Nanobody edits against a mitochondrial ssDNA-binding protein

Target, the mitochondrial ssDNA-binding protein from Eurotiales: MNTFASIRPTLRLAASAPTMAARSFSSSAARSVARMIITGRLGSEPELSATSTGQDIIRYSVGTSTGSRDKPHTSWFRVATFLPEGAQRDYILSLPKGTLVYLEGDASMRSYEDAEGRKQTSLSLVQRHLDVLKRGTSGEEESH

Starting nanobody, numbered sequentially along the chain: EVQLVESGGGLVQAGGSLRLSCVASGITGDLLLMAWYRQPPGNERDWVATIVLESTKYADSVKGRFTVSRDNAKNTLYLQMNSLEPEDTATYYCWDFFLEIWGQGTLVTVSS

Predicted structure:
């Protein structure tokens, strides 16, 4: 009994491409999207970008551990979010280094030349959604 | 050198429309997190609108009248301003949050 052929095509075709194409019927060219989902730890306390212009942007980094036990690596992802003054901003600014988070972010790769004329490529994420999975401990849990 | 250059400002009657442009040069790749700000004469710089890829947010004072958009092929951010009011008179700036740079600004004057 060797009749699995009818299952393979249906599963593969049903999973993927037509839905994306159908959503691009505006008068412009088909739009692309890059979204990343990351579970990782904050590399530092999130920082408000305080400038004389009154900007309400927060920056942080999220680290993910990858690689084998023999050769572990941490990948660092720069993240920004725009949050006006309010409870959401205060909450994110309160998070200590090492906090475990679930992040959904819009991604872009950008290329430029540094001062030495070398090509640089930078991945940046804009926060769409952030969940705290486990708060880190700041100052050895002796909160001040 | 990376630069943001705004254009399209000018004098317009109340109720009129303008489209502002912000061209990014010296960098390749999609515009990530960008914003429009404005500085009315003698006042602080105020947030107008933010765009990331396909998502947009607007200040309450411009919602429904202003539309931000992007053309990645031209590396250009746009601000379409409709139903302009004298209170919209300001120098308009674009801002790239990851590069942390401002454009030079373009002046919009709305006469009553």
């Amino acid at each position: 009994m060797n009749t699995f052929a009818s299952i393979r095509p249906t599963l593969r075709l049903a999973a993927s491409a037509p839905t994306m194409a159908a959503r691009s019927f505006s008068s412009s060219a088909a739009r692309s999207v890059a979204r990343m989902i990351i579970t990782g730890r904050l590399g530092s306390e999130p920082e408000l970008s305080a400038t004389s212009t009154g900007q309400d942007i927060i920056r942080y980094s999220v680290g993910t551990s990858t690689g084998s036990r023999d050769k572990p690596h941490t990948s660092w992802f720069r993240v920004a979010t725009f949050l006006p003054e309010g409870a959401q901003r205060d909450y994110i600014l309160s998070l200590p280094k090492g906090t475990l988070v679930y992040l959904e972010g819009d991604a872009s790769m950008r290329s430029y030349e540094d001062a030495e004329g070398r090509k640089q490529t930078s991945l940046s994420l804009v926060q769409r959604h952030l969940d705290v999975l486990k708060r880190g401990t700041s100052g050895e849990e002796e909160s001040h | 050198e990376v630069q943001l250059v705004e254009s399209g400002g000018g004098l317009v009657q109340a109720g009129g429309s303008l489209r502002l442009s912000c061209v990014a040069s010296g960098i390749t790749g999609d515009l990530l997190l960008m914003a429009w700000y404005r500085q009315p004469p003698g006042n602080e710089r105020d947030w107008v609108a933010t765009i990331v890829l396909e998502s947009t947010k607007y200040a309450d004072s411009v919602k429904g009248r202003f539309t931000v958009s992007r053309d990645n092929a031209k590396n250009t951010l746009y601000l379409q301003m409709n139903s302009l009011e004298p209170e919209d008179t300001a120098t308009y700036y674009c801002w790239d949050f990851f590069l942390e740079i401002w454009g030079q600004g373009t002046l919009v004057t709305v006469s009553s």

All structures and changes in binding described here are computed, not measured.

1. Problem: What happens when G29D puts an acid into CDR1? Solution: The edit is predicted to be harmful. Binder Gly29 only grazes target Met109 and Arg110, and the mutant cannot be placed reliably on the target. The loop may need glycine's small size or backbone freedom.

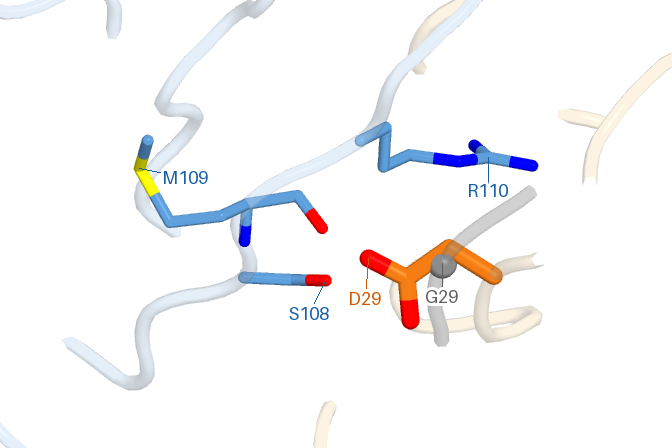
G29D overlaid on the earlier pose, with the old residue gray, the new orange, and target Ser108, Met109 and Arg110 blue. These views use one predicted model apiece and draw its polar contacts as dashes; the text counts only contacts that most of the models share.

2. Problem: How does D96N/E100L, which removes two CDR3 charges, fare? Solution: It is a predicted loss. Binder Asp96 and Glu100 form salt bridges with target Arg110 and Arg59, respectively. Neither neutral replacement can do so, a plausible cause, though the mutant's binding geometry is uncertain.

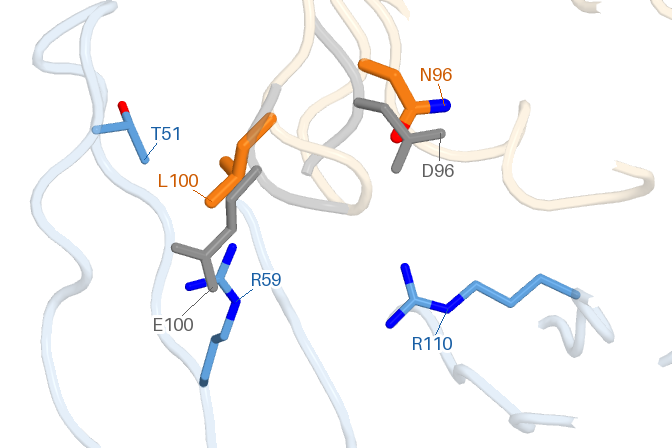
D96N/E100L with target Thr51, Arg59 and Arg110.

3. Problem: What does D96S do alone? Solution: It is computed to be unfavorable. No dependable complex emerges, but serine is short and uncharged, so losing the salt bridge to target Arg110 is the likely cost.

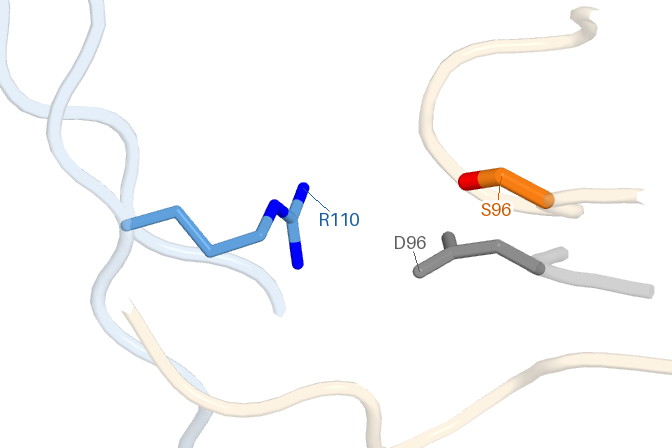
D96S with target Arg110.

4. Problem: What about E100Q, which turns the other CDR3 acid into an amide? Solution: This is predicted to be harmless, without improving on the current lead, and is not kept. The salt bridge to target Arg59 disappears and Gln100 finds no lasting partner, while binder Thr50 gains a hydrogen bond to target Gln55. Either the bridge contributes little or the new bond compensates.

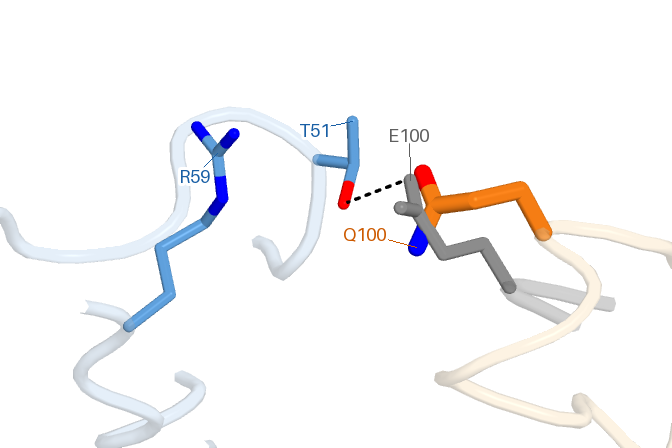
E100Q with target Thr51 and Arg59.

5. Problem: L33F/F98Q adds a ring to CDR1 and removes one from CDR3; what follows? Solution: The result is a predicted loss. Binder Leu33 rests on target Val126, and binder Phe98 on target Ala80, Ser124 and Val126. The mutant has no trustworthy placement; polar glutamine may suit this largely nonpolar patch poorly, or the new ring may crowd it.

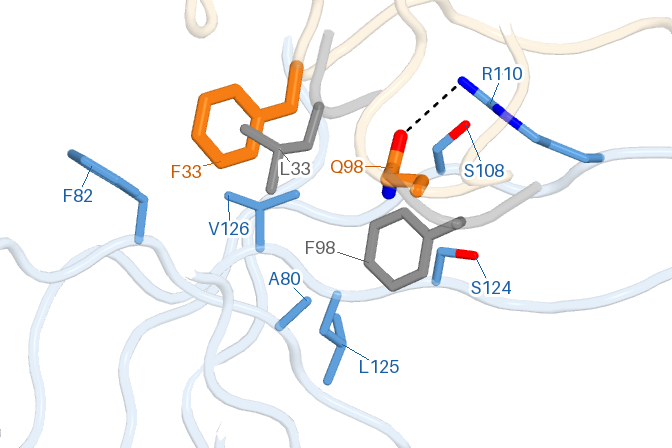
L33F/F98Q with target Ala80, Phe82, Ser124 and Val126.

6. Problem: What comes of L32K/L53F, in CDR1 and CDR2? Solution: Predicted binding is essentially unchanged, so the current lead stays. In a shifted pose, binder Lys32 loses leucine's packing on target Ala107 and Ser108, while binder Phe53 extends from target Asp106 onto those residues and Val126. Other contacts come and go, including a lost hydrogen bond from binder Asp30 to target Ser108, so gains and losses may cancel.

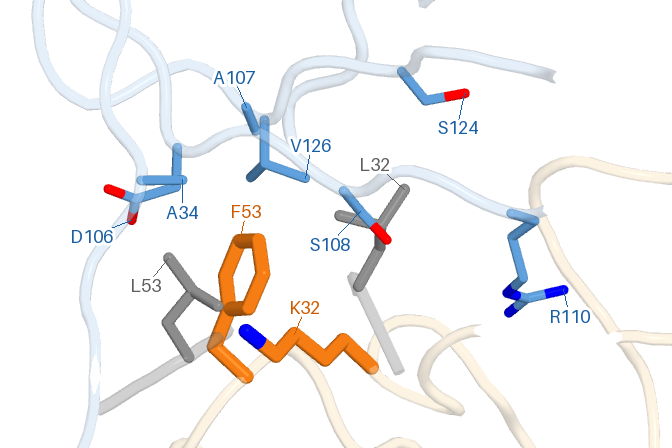
L32K/L53F with target Asp106, Ala107, Ser108 and Val126.

7. Problem: How does CDR3 respond to F97K/E100Q? Solution: The pair is computed to be strongly unfavorable. Binder Phe97 lies against target Ile57 and makes a backbone hydrogen bond to target Arg59; the mutant finds no convincing pose. Since E100Q alone is tolerated, suspicion falls on lysine, which replaces a hydrophobic ring with a positive charge near an arginine.

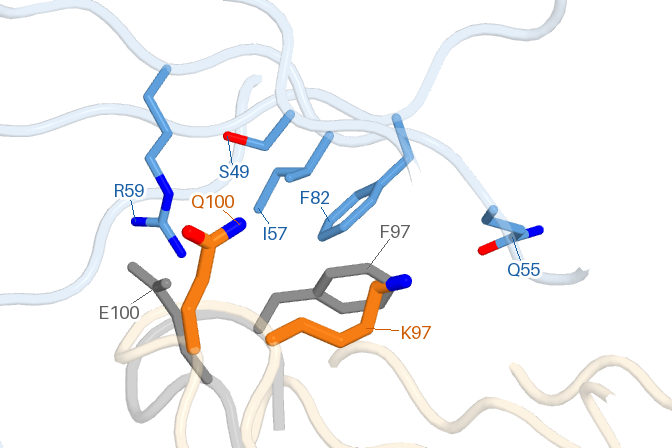
F97K/E100Q with target Ile57, Arg59 and Phe82.

8. Problem: What if L33W/F97Y enlarges two interface side chains? Solution: This is predicted to be harmful. Binder Leu33 and Phe97 meet target Val126 and Ile57, respectively, but their replacements' contacts are unresolved. Tryptophan's bulk or tyrosine's hydroxyl could disturb this nonpolar packing.

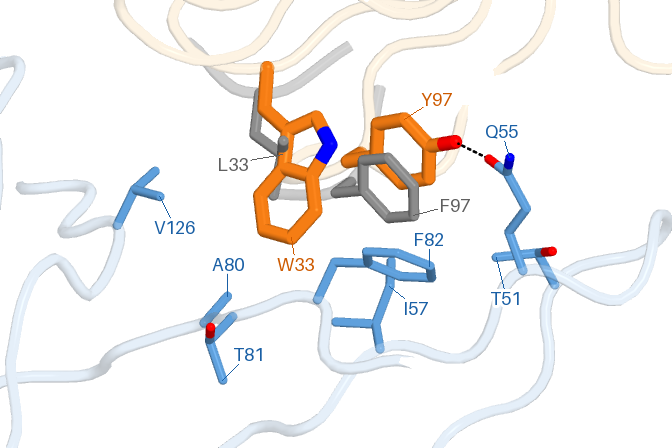
L33W/F97Y with target Ile57, Phe82 and Val126.

9. Problem: What is the effect of L33W/L53K? Solution: It gives a predicted loss. Binder Leu53 sits against target Asp106, where lysine might form a salt bridge, but no reliable structure supports that. Every mutant with an aromatic residue at position 33 fares worse, which suggests crowding, although each carries a second edit.

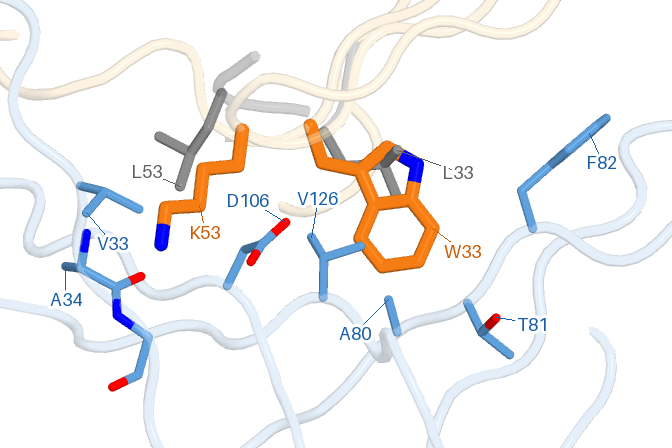
L33W/L53K overlaid on the earlier pose, with target Phe82, Asp106 and Val126.

10. Problem: What happens when D96G removes a CDR3 side chain entirely? Solution: The edit is computed to be unfavorable. The mutant's placement is unclear, but glycine, like serine and asparagine, cannot form a salt bridge with target Arg110. That shared deficit points to a need for the negative charge.

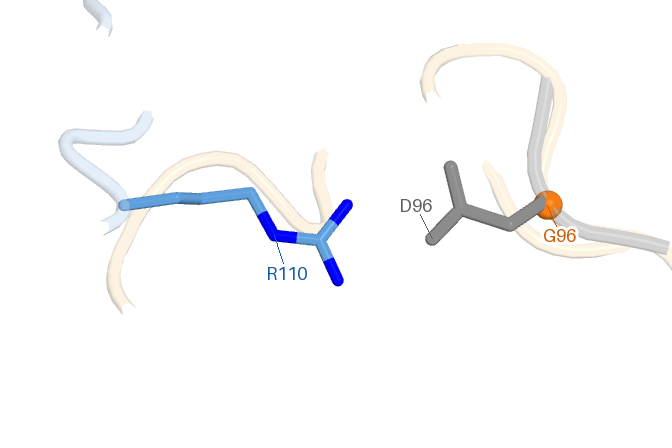
D96G overlaid on the earlier pose, with target Arg110.

11. Problem: What does V52F/E54D do in CDR2? Solution: It brings a predicted gain and becomes the current lead. Binder Val52 merely brushes target Val126, whereas Phe52 presses against both that residue and target Phe82. Position 54 trades packing on target Arg31 for a salt bridge with target Arg128, and the pose shifts. Fuller hydrophobic coverage, the charge pair or both may be responsible.

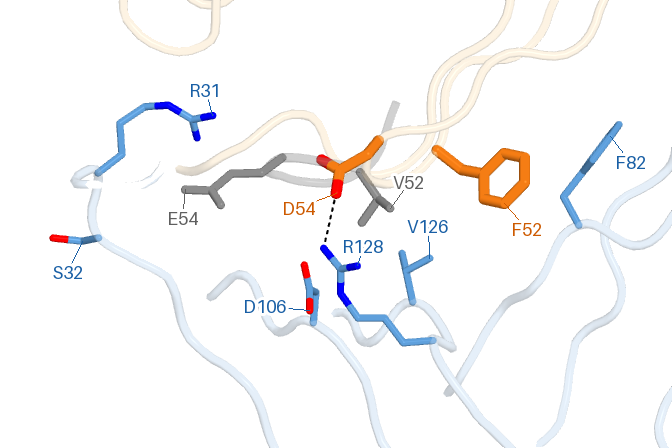
V52F/E54D with target Arg31, Phe82, Val126 and Arg128.

12. Problem: How does CDR1 take a proline, through L31P? Solution: The edit is predicted to be very helpful and joins the current lead. Both leucine and proline only skim target Arg110, so direct contact does not explain it. However, binder Leu32 gains packing on target Ser124 and Leu125, and binder Phe98 on target Val79. Proline may hold the loop in a shape that seats other residues better.

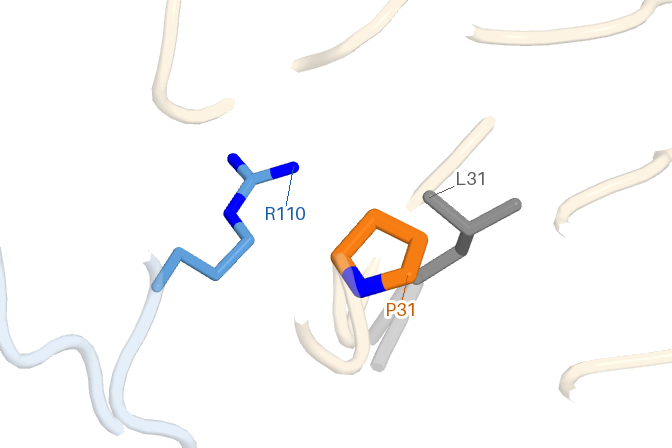
L31P with target Arg110.

13. Problem: What if F97L/F98W redistributes bulk within CDR3? Solution: A predicted loss results. Binder Leu97 still meets target Ile57 and makes a backbone hydrogen bond to target Arg59, but lacks phenylalanine's packing on target Arg59 and Ala80. Binder Trp98 reaches further, to target Leu123 and Leu125, while binder Leu32 loses target Leu125 and binder Leu99 loses target Arg110. The wider reach may not repay these losses.

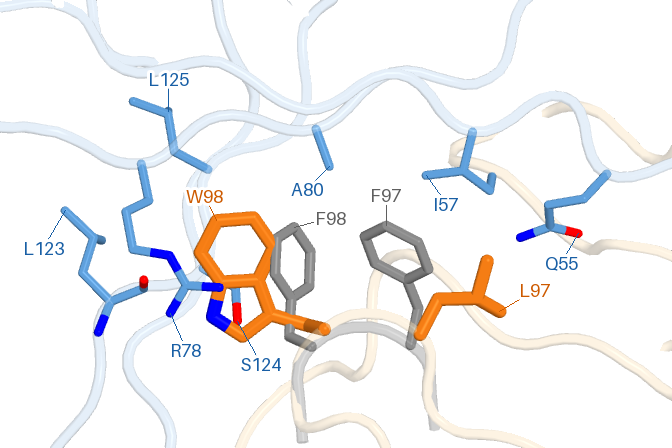
F97L/F98W with target Ile57, Arg78, Ala80 and Ser124.

14. Problem: How do two CDR1 glutamates, D30E/P31E, fare? Solution: They are predicted to be harmful. Position 30 keeps its backbone hydrogen bond to target Ser108, and position 31 still hardly reaches target Arg110. The contacts offer no explanation; losing proline's rigidity is one possibility.

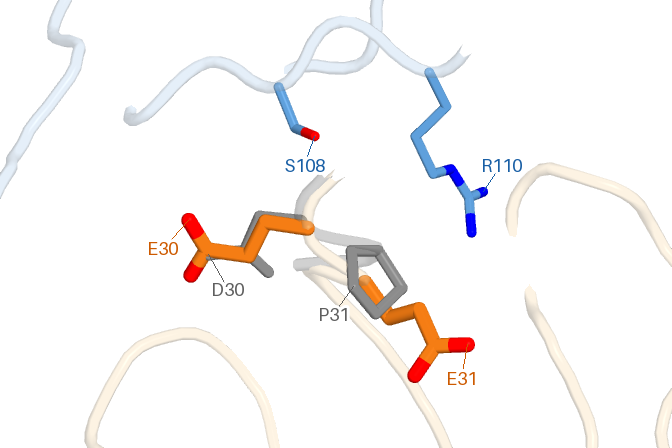
D30E/P31E with target Ser108 and Arg110.

15. Problem: What follows when L33I/F52M reshapes two hydrophobic residues? Solution: The pair is computed to be favorable and is carried forward. In the current lead, binder Leu33 touches target Ile57, and binder Phe52 touches target Phe82. Afterwards, Ile33 meets target Val126, while Met52 spans target Ile57, Phe82 and Val126. Binder Asp54 also gains a salt bridge with target Arg31. Flexible methionine and branched isoleucine may together fit this patch more closely.

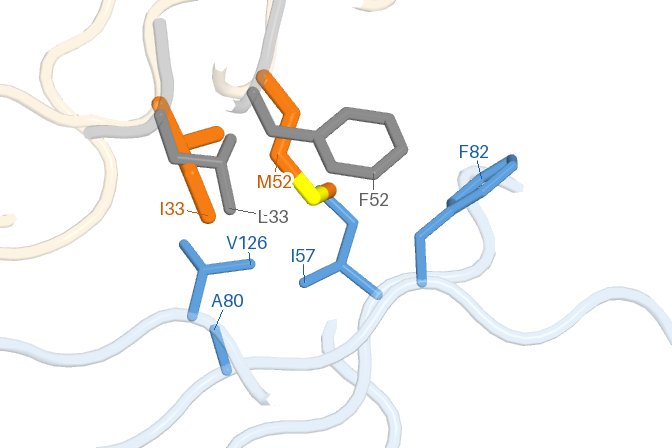
L33I/F52M with target Ile57, Ala80, Phe82 and Val126.

16. Problem: What do the small polar residues of D96S/L99T do to CDR3? Solution: They cause a large predicted loss. Binder Asp96 pairs with target Arg110 while binder Leu99 lies against it. The mutant yields no credible complex, perhaps because both holds on that arginine weaken at once.

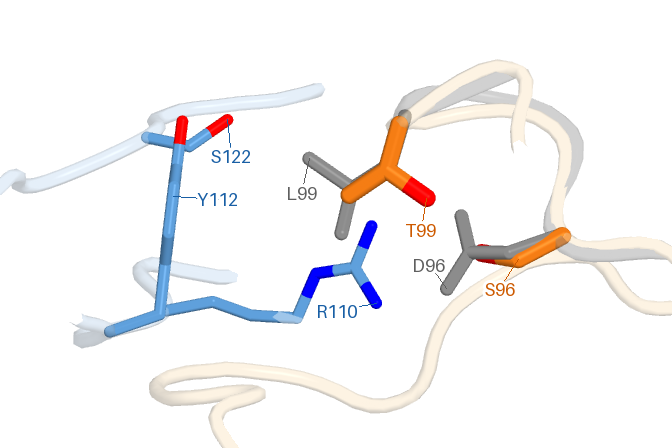
D96S/L99T overlaid on the earlier pose, with target Arg110, Tyr112 and Ser122.

17. Problem: How does D54S/L99T, spanning CDR2 and CDR3, compare with the current lead? Solution: It is predicted to be very harmful. Binder Ser54 loses the salt bridge to target Arg31, and binder Thr99 scarcely reaches target Arg110. Binder Met52 also parts from target Ile57 and Val126. Both mutants containing L99T fare much worse, suggesting that leucine matters, though neither isolates it.

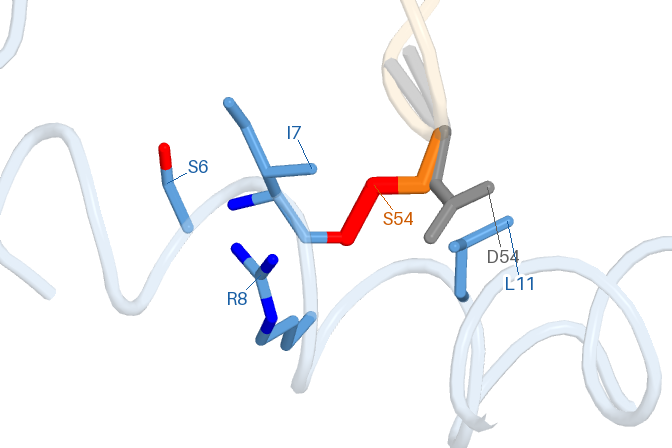
D54S with the old binder overlaid on the new pose, showing target Ser6, Ile7, Arg8 and Leu11.

The best design, a large predicted gain over the start, carries L31P/L33I/V52M/E54D: EVQLVESGGGLVQAGGSLRLSCVASGITGDPLIMAWYRQPPGNERDWVATIMLDSTKYADSVKGRFTVSRDNAKNTLYLQMNSLEPEDTATYYCWDFFLEIWGQGTLVTVSS

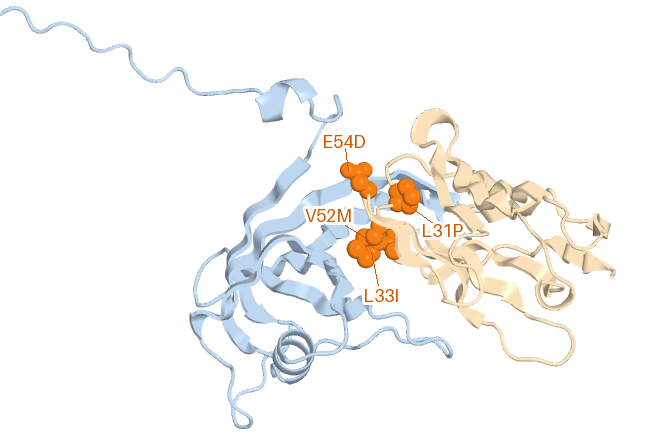
The final complex, with the target pale blue, the binder pale orange and the changed side chains as orange spheres.

The predictions favor a binder that covers the target's strands with fitted hydrophobic side chains. Binder Leu32, Ile33, Met52 and Leu53 gather around target Val126, with Met52 also reaching target Ile57 and Phe82. Binder Phe97 and Phe98 cover target Ile57, Arg78 to Ala80, and Ser124. In CDR1, glycine at 29 and proline at 31 are favored, probably for loop shape, beside backbone hydrogen bonds to target Ser108 and Ser111.

Around this core, the predictions favor binder Asp96 and Leu99 against target Arg110, and probably an acid at 54 near target Arg31 or Arg128; the charge at binder position 100 appears dispensable. They argue against neutralizing Asp96 and, on evidence from paired edits, against aromatic bulk at 33, polar or charged residues at 97 to 99, and giving up Pro31.